The target was L14e, a protein of the large (50S) ribosomal subunit of Archaea. Its binding site combined exposed strand and loop backbone with hydrophobic side chains and a scattering of charges.

Target sequence: MARLYDVGRCCVILRGRRTGKKAVVVDIIDQNFVLITGPPEITGVKRRRMNIDHLLPLNIKLNISKGASDEDVAKVIREQKLEDFFKEQVRIPREYL

The starting binder was a helical miniprotein of 89 residues: MSEEELIELLERKLEKYGKSLSKKEKRKFMRIMYVNIRELGKRARKGELSEKEVEEYIEEVGEEIKFPLMRKIAKAGFFYIYEKAKKEQ

Predicted complex (target, then binder):
């Protein structure tokens, strides 16, 4: 579990107004919570704490350091040519949420 | 077979083989399959995934599926979409 939601893991948000938006794990808080960012300039998702049960991990892991700033994350997303990927929202049917 | 048809097939397999799973577990299975089929397919069609990357991801995501039969079914679905997407690029 902790390995899957490790620093750099790209995820899809599964709860709230942000459902379908992508974000990156930037820090591990405890067994249930991680710190994520879109960052806002890429996905519109502000830096925030999230329960891992509300995150669906994707097949992308950014090369970032623990605690990376929103600016650093955005830079890495662009360097890895993932900006369009991160801007694209995932539509998830309500019955699966 | 289309992505939508695969998703419907997986729903039927889940009902047939996943009777011991709670509603929450079934919902988790379906969202994992739904999102990963679409996202994996998109990246594979763009030539953005190596077979090794796909295999590693499928193993990691498969760990979220606690029941061995459903894990095997999920992995087969992911490989099917990856192979289909490669043929389409």
């Amino acid at each position: 579990m902790a390995r899957l939601y490790d620093v750099g893991r790209c995820c899809v948000i599964l709860r709230g107004r942000r459902t379908g938006k992508k974000a990156v794990v930037v820090d591990i808080i405890d067994q249930n919570f991680v710190l994520i960012t879109g960052p806002p300039e890429i996905t519109g998702v502000k830096r925030r704490r999230m329960n891992i049960d509300h995150l669906l991990p994707l097949n992308i892991k950014l090369n970032i350091s623990k605690g990376a700033s929103d600016e650093d994350v955005a830079k890495v997303i662009r360097e890895q040519k993932l900006e369009d990927f991160f801007k694209e929202q995932v539509r998830i049917p309500r019955e699966y949420l | 077979m289309s992505e939508e048809e695969l998703i419907e097939l997986l729903e039927r397999k889940l009902e047939k083989y996943g009777k011991s799973l709670s509603k929450k577990e079934k919902r988790k299975f379906m969202r994992i399959m739904y999102v990963n089929i679409r996202e994996l397919g998109k990246r594979a069609r763009k030539g953005e995934l190596s077979e090794k990357e796909v295999e590693e991801y499928i193993e990691e995501v498969g760990e979220e599926i606690k029941f061995p039969l459903m894990r095997k079914i999920a992995k087969a679905g992911f490989f099917y979409i990856y192979e289909k997407a490669k043929k389409e690029q």

On the binder's second helix, Arg27, Met30, Arg31 and Tyr34 gathered around target Tyr96, while Val35 lay against a hydrophobic patch. The third helix ran past target residues Pro57 to Asn59 and paired acidic side chains with target Arg3 and Arg9. All structures and effects on binding described here were computed, not measured. The starting design served as the first baseline.

The first variant combined p.Lys42Arg, p.Tyr57Gly and p.Glu64Tyr, and the prediction, in short, was much worse binding. In the baseline, binder Lys42 paired with target Glu88, binder Tyr57 covered target Pro57 to Asn59, and binder Glu64 touched target Leu4. The variant could not be placed reliably. Glycine removes a ring and tends to destabilize helices, but its share of the loss was not isolated.

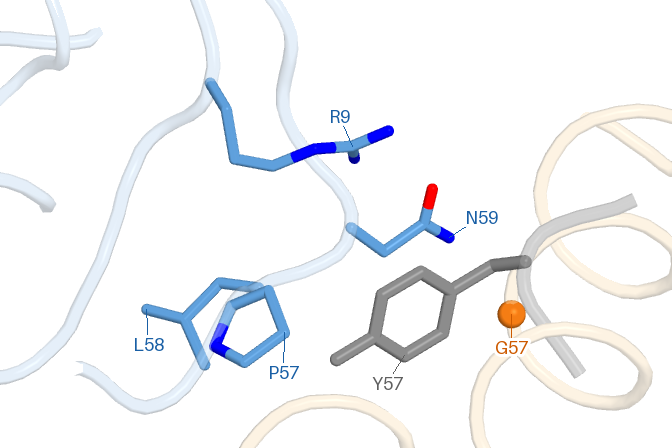
The p.Tyr57Gly change laid onto the baseline pose, with the old side chain gray, the new one orange, and target Arg9, Pro57, Leu58 and Asn59 blue. Only one of the repeated predictions is pictured each time, with dashes for its possible hydrogen bonds; only those that persist from model to model count as bonds in the text.

Against the baseline, p.Arg31Lys with p.Tyr57Glu and p.Glu60Asp was predicted to bind far worse. Binder Arg31 had rested on target Leu14, Leu56 and Tyr96, and binder Glu60 had formed a salt bridge with target Arg9. Both replacements kept the charge but shortened the reach, while position 57 exchanged a ring for an acid. No dependable complex emerged to show which mattered.

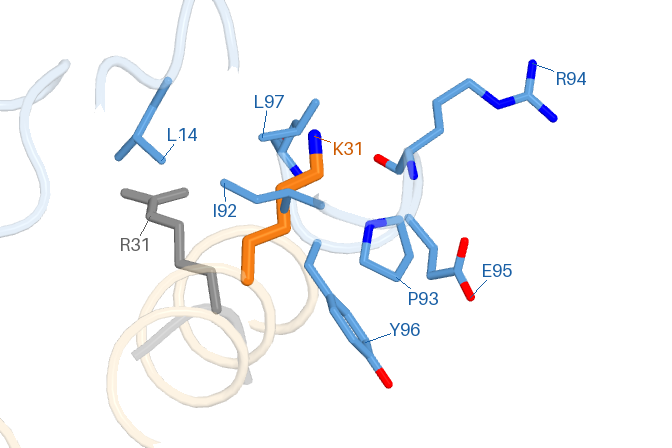
The p.Arg31Lys change laid onto the baseline pose, near target Leu14 and Ile92 to Leu97.

The modelled effect of p.Tyr34His, p.Arg43His and p.Glu63Ser was a looser hold. The changes put at risk binder Tyr34's packing against target Pro93 and Tyr96, binder Arg43's hydrogen bond to the target Asn59 backbone, and binder Glu63's salt bridge with target Arg3. Smaller side chains may have fallen short of these partners, although the new arrangement was uncertain.

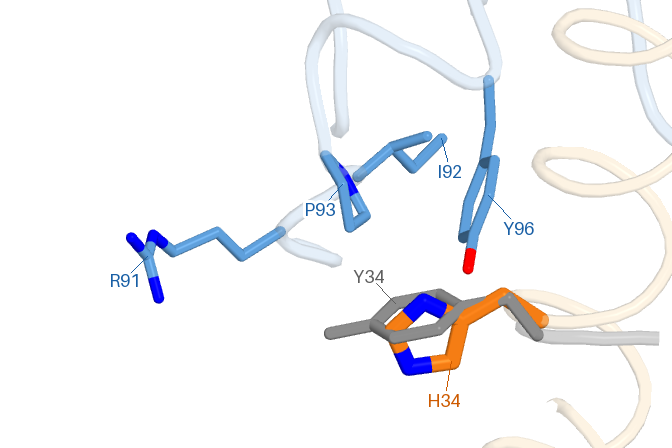
The p.Tyr34His change overlaid on the baseline pose, beside target Arg91, Ile92, Pro93 and Tyr96.

The prediction placed p.Tyr34Val with p.Leu49Phe and p.Glu64Asp below the baseline. Binder Leu49, in a loop, had only grazed target Asn59. Valine lacks the flat face that Tyr34 offered target Pro93 and Tyr96, and aspartate would reach less far toward target Leu4. Without a trustworthy pose, these remained possible causes only.

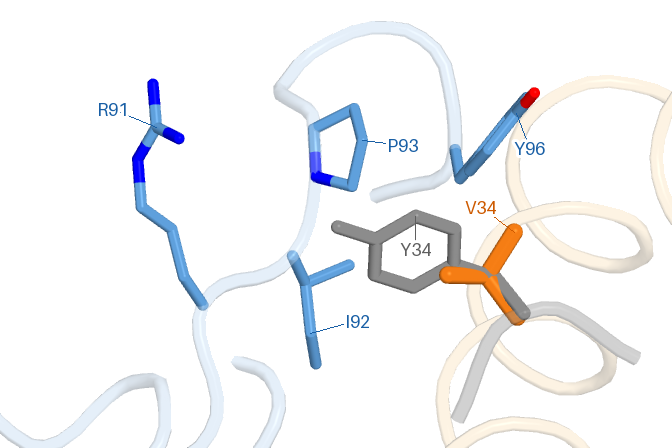
The p.Tyr34Val change overlaid on the baseline pose, beside target Arg91, Ile92, Pro93 and Tyr96.

For p.Tyr34Leu, p.Val35Met and p.Asn36Trp together, the predicted call was greatly reduced binding. Binder Val35 had nestled against target Leu56, Val90 and Ile92, while binder Asn36 lay just within reach of target Leu56 and Pro57. Enlarging both while removing the adjacent ring may have spoiled the helix's fit, and no clear binding mode was found.

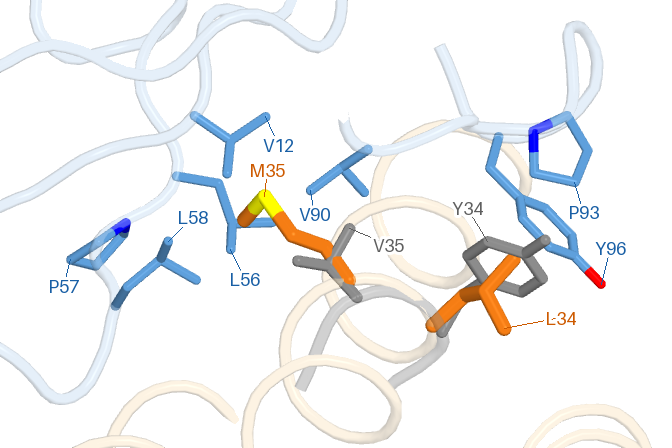
The p.Val35Met and p.Tyr34Leu changes laid onto the baseline pose, near target Leu56, Val90, Pro93 and Tyr96.

With p.Tyr34Ser alone present, the hold was expected to loosen sharply. Serine retained a hydroxyl but lacked the ring that had met target Pro93 and Tyr96, and the binder's placement became uncertain. Aromatic rings stack well against proline and one another, so the ring itself was probably what this position contributed.

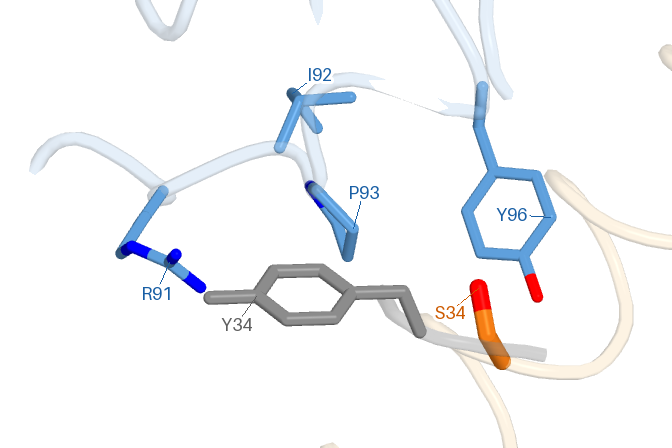
The p.Tyr34Ser change beside target Arg91, Ile92, Pro93 and Tyr96.

For p.Tyr57Phe, the prediction, in short, was much better binding. Tyrosine had hydrogen-bonded to the backbone of target Pro57. Phenylalanine gave up that contact, stayed against target Leu58 and Asn59, and reached target Leu4 and Arg9. Binder Asn36 now bonded to the backbone of target Pro57 and Asn59, and binder Arg43 to the side chain of that asparagine. Removing the hydroxyl apparently let the ring settle while a neighbour satisfied the backbone. This variant became the baseline.

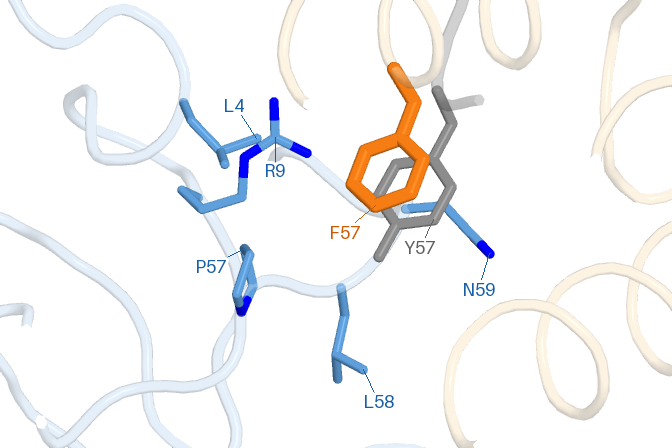
The p.Tyr57Phe change among target Leu4, Arg9, Pro57, Leu58 and Asn59.

Compared with the new baseline, p.Glu64Gln was predicted to bind about equally well. Glutamine touched target Leu4 as glutamate had, suggesting that the negative charge was dispensable. Binder Asn36 lost its bond to target Asn59, binder Arg43 its bond to that residue's side chain, and binder Phe57 its contact with target Leu4, all without evident cost. The change was not kept.

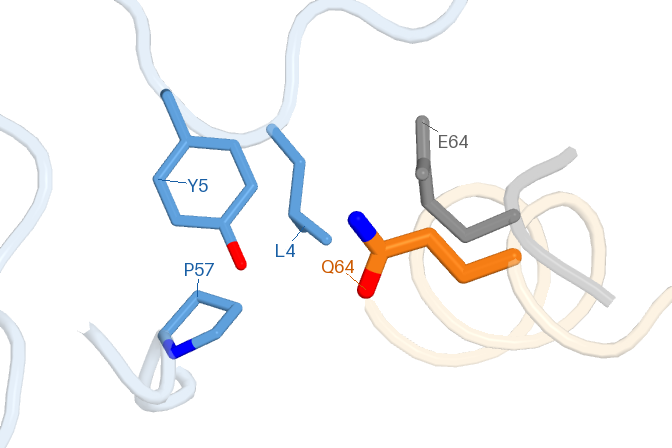
The p.Glu64Gln change near target Leu4, Tyr5 and Pro57.

The computed effect of p.Glu11Lys was a far looser hold. Glu11, on the binder's first helix, had only brushed target Tyr96, whereas lysine formed a salt bridge with target Glu95. Elsewhere, binder Arg27 gained packing against target Leu97, and binder Glu63 parted from target Arg3. These contacts did not readily explain so large a decline.

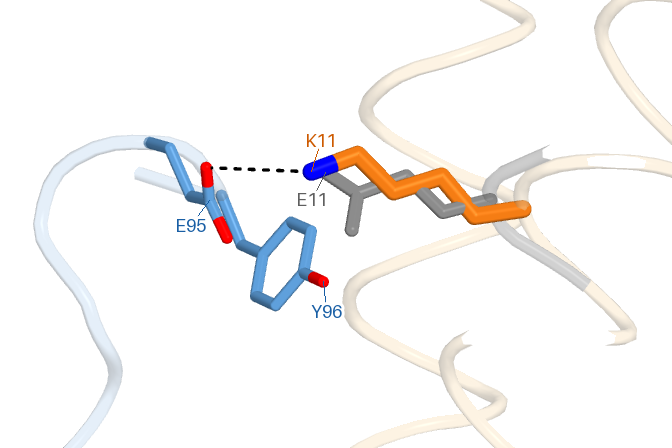
The p.Glu11Lys change beside target Glu95 and Tyr96.

Modelling put p.Arg27Lys with p.Tyr34Trp and p.Phe57Trp far below the baseline. Binder Arg27 had lain along target Glu95 and Tyr96 and bonded to the backbone of target Leu97. Lysine might have missed that bond, and either tryptophan might have been too bulky for its site. The complex was too uncertain to distinguish these causes.

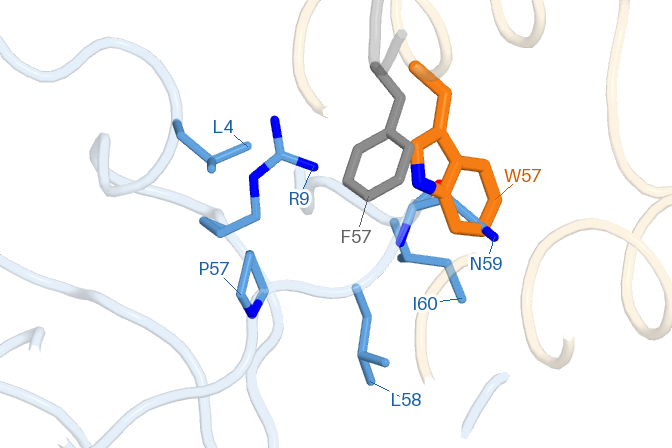
The p.Phe57Trp change laid onto the baseline pose, near target Leu4, Arg9 and Pro57 to Ile60.

The predicted call on p.Val35Leu was greatly reduced binding. Valine had fitted against target Leu56, Val90 and Ile92, but with leucine no convincing complex formed. Since both residues are hydrophobic, the likely difficulty was shape: leucine branches farther from the backbone and may have held the helix off the target.

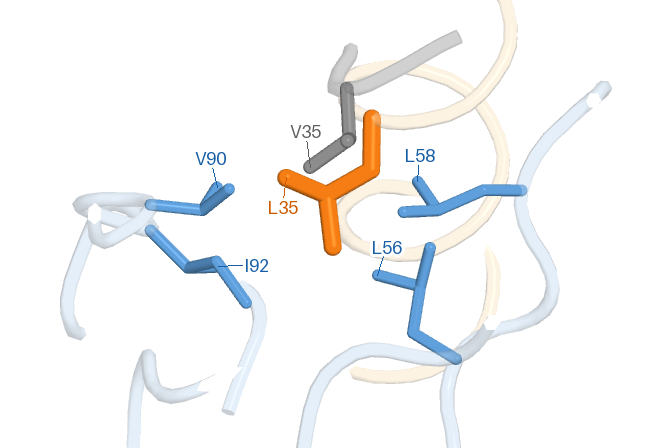
The p.Val35Leu change overlaid on the baseline pose, among target Leu56, Leu58, Val90 and Ile92.

With p.Glu11Thr in place, the hold was expected to stay about the same. Threonine, like glutamate, scarcely reached target Tyr96, and a new salt bridge between binder Lys24 and target Asp53 brought no clear benefit. The earlier result at position 11 therefore probably reflected the arrival of lysine more than the loss of the acid. The baseline retained Glu11.

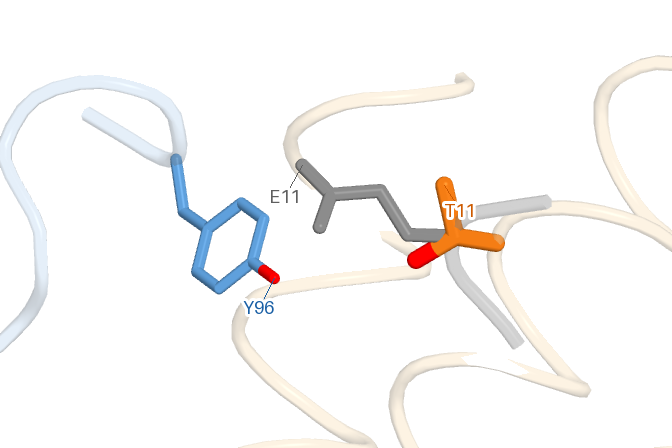
The p.Glu11Thr change beside target Tyr96.

In brief, p.Glu64Arg was predicted to bind much worse. Arginine kept the contact with target Leu4 and added target Tyr5, but binder Glu63 lost its salt bridge to target Arg3, and binder Arg43 its bond to the target Asn59 side chain. As neutral glutamine had been tolerated, arginine's bulk or its positive charge near the target's own arginines was a plausible cause.

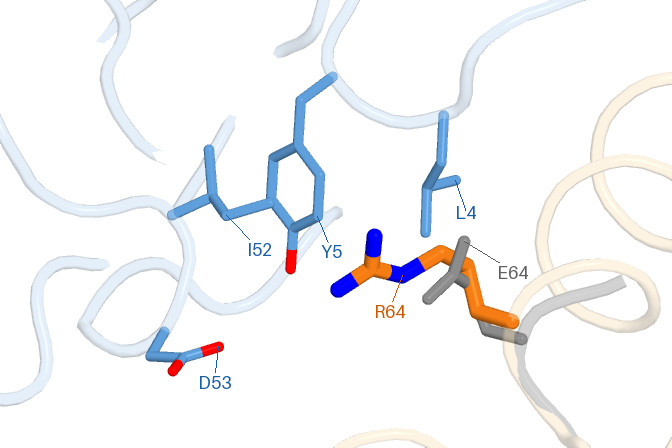
The p.Glu64Arg change near target Leu4, Tyr5, Ile52 and Asp53.

Relative to the baseline, p.Arg43Met was computed to bind far worse. Arginine had hydrogen-bonded to both backbone and side chain of target Asn59 while leaning on target Ile60. Methionine kept the latter contact and reached target Leu82 and Phe85, and binder Glu39 found a salt bridge with target Lys22. These gains apparently could not replace the polar attachment to the loop.

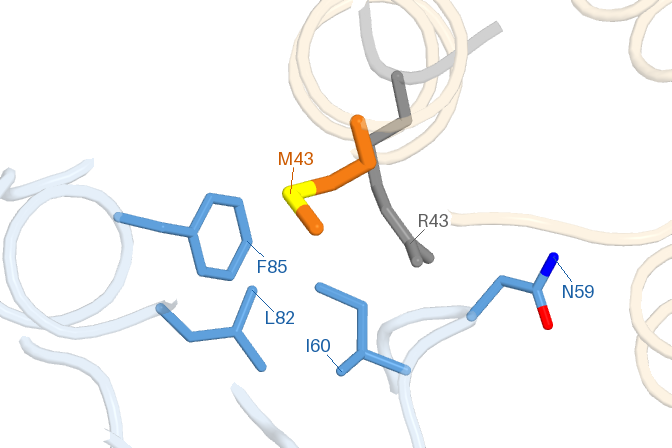
The p.Arg43Met change among target Asn59, Ile60, Leu82 and Phe85.

The modelled effect of p.Glu11Pro, p.Glu39Lys and p.Glu59Gln was a much looser hold. These binder glutamates had made only glancing contacts, Glu11 with target Tyr96, Glu39 with target Asn59 and Phe85, and Glu59 with target Arg3, which explained little. Proline may have disrupted the first helix, or the added positive charge may have been unwelcome, but the pose was unresolved.

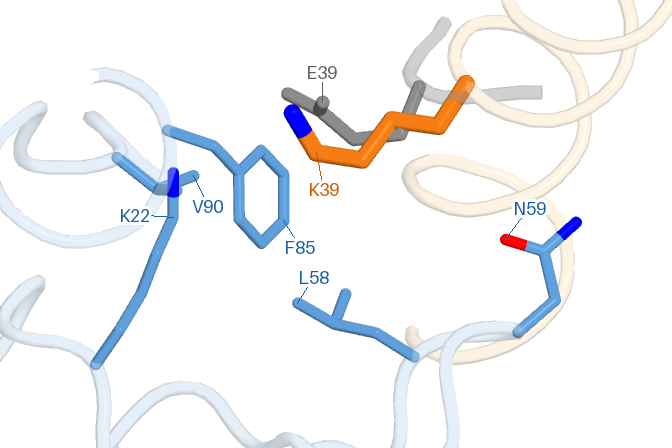
The p.Glu39Lys change near target Lys22, Leu58, Asn59, Phe85 and Val90.

The prediction placed p.Asn36Gln with p.Val54Ala and p.Phe78Leu above the baseline. Binder Gln36 kept the backbone bond to target Pro57 but not that to Asn59, while positions 54 and 78, on the binder's third and fourth helices, had no persistent target contact before or after. Binder Glu64 gained packing and a hydrogen bond with target Tyr5, and binder Arg43 settled against target Asn59. Binder Arg31 left target Leu56, and binder Glu60 and Glu63 left target Arg3. The helices may have repacked, although no single change could be credited. All three were carried into the new baseline.

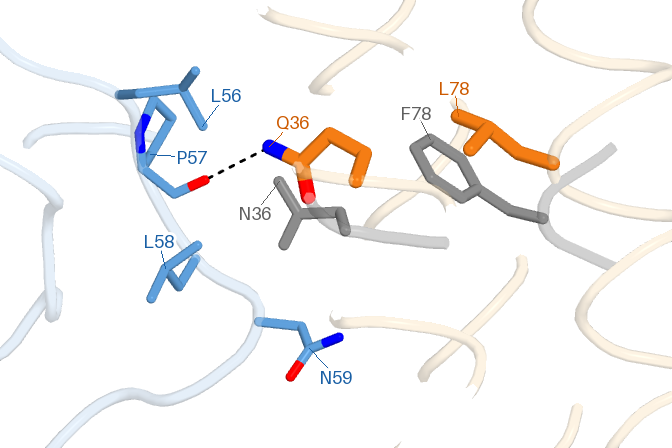
The p.Asn36Gln and p.Phe78Leu changes, shown with target Leu56, Pro57, Leu58 and Asn59.

For p.Arg27Leu, the predicted call was sharply reduced binding. Leucine still touched target Tyr96 but lost arginine's contact with target Glu95 and its bond to the target Leu97 backbone. Binder Arg31 also slipped from target Leu14, though binder Gln36 gained target Leu56. Holding the end of the target chain seemed to require a long hydrogen-bond donor.

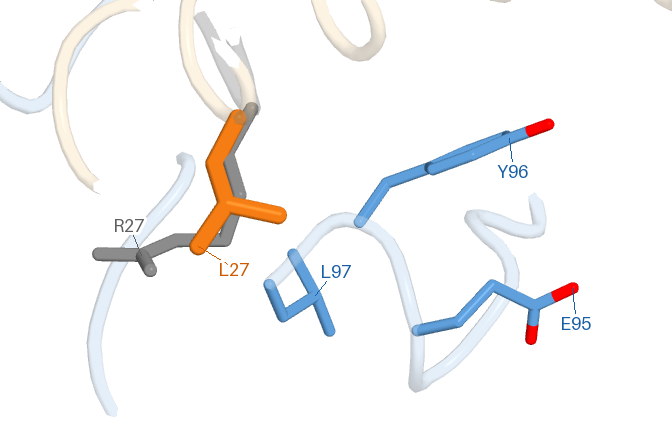
The p.Arg27Leu change beside target Glu95, Tyr96 and Leu97.

With p.Ser20Gly present, the hold was expected to remain much as it was. Neither residue at this binder loop position engaged the target steadily, and the loop presumably tolerated the extra flexibility. The change was not retained.

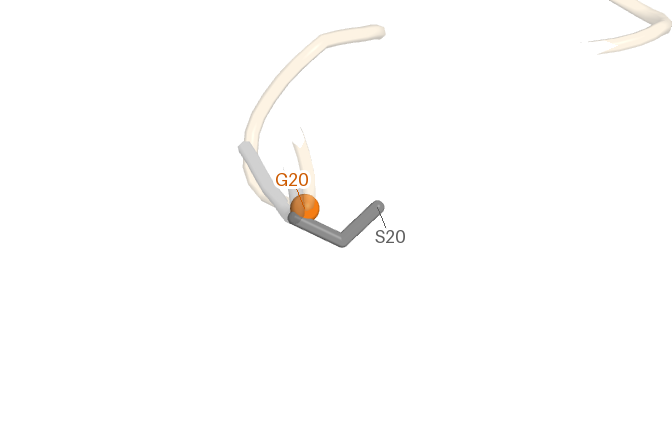
The p.Ser20Gly change, with no target residue close enough to be drawn.

For p.Gln36Met, p.Lys42Gln and p.Phe57Ile together, the prediction, in short, was much worse binding. Methionine could not donate glutamine's hydrogen bond to target Pro57, glutamine lacked the charge to pair with target Glu88, and isoleucine offered no ring to target Leu4, Leu58 and Asn59. The variant had no reliable placement, and the contributions could not be separated.

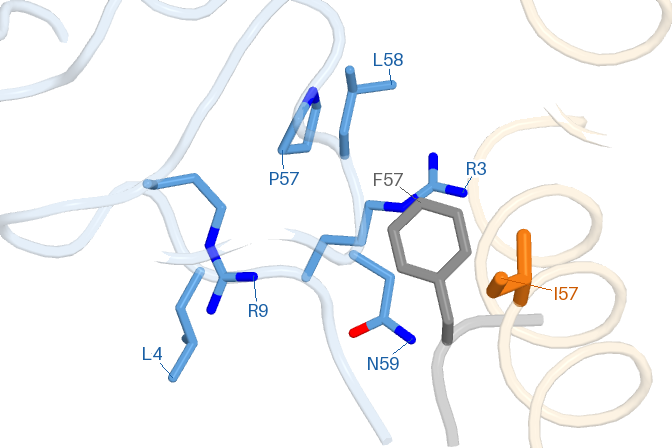
The p.Phe57Ile change near target Arg3, Leu4, Arg9 and Pro57 to Asn59.

The best design overall carried p.Asn36Gln, p.Val54Ala, p.Tyr57Phe and p.Phe78Leu. Its interface was modelled with confidence, and it was predicted to bind far better than the starting design.

Final sequence: MSEEELIELLERKLEKYGKSLSKKEKRKFMRIMYVQIRELGKRARKGELSEKEAEEFIEEVGEEIKFPLMRKIAKAGLFYIYEKAKKEQ

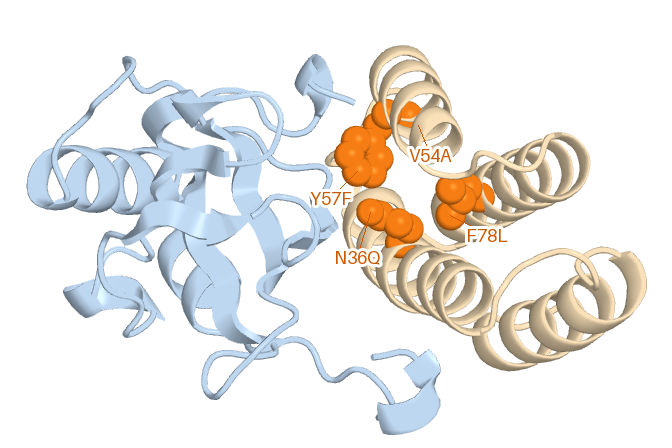
The whole final complex, with the target pale blue, the binder pale orange, and side chains that differ from the start as orange spheres.

The predictions favored a binder with closely fitted nonpolar side chains: tyrosine at 34 against target Pro93 and Tyr96, compact valine at 35 against target Leu56, Val90 and Ile92, and phenylalanine at 57 against target Leu4, Leu58 and Asn59. Around these, they favored hydrogen-bond donors for exposed backbone, with binder Arg27 reaching target Leu97 and binder Arg43 reaching target Asn59. The best design also bonded an amide at 36 to target Pro57 and paired binder Lys42 and Glu60 with target Glu88 and Arg9, although none of these positions was varied alone.

Binder positions 11 and 64 tolerated the neutral polar residues tried, but the predictions argued against positive ones there. They also argued against removing the ring at 34, enlarging the side chain at 35, or trading the arginine at 27 or 43 for a hydrophobic residue, even one that touched more of the target.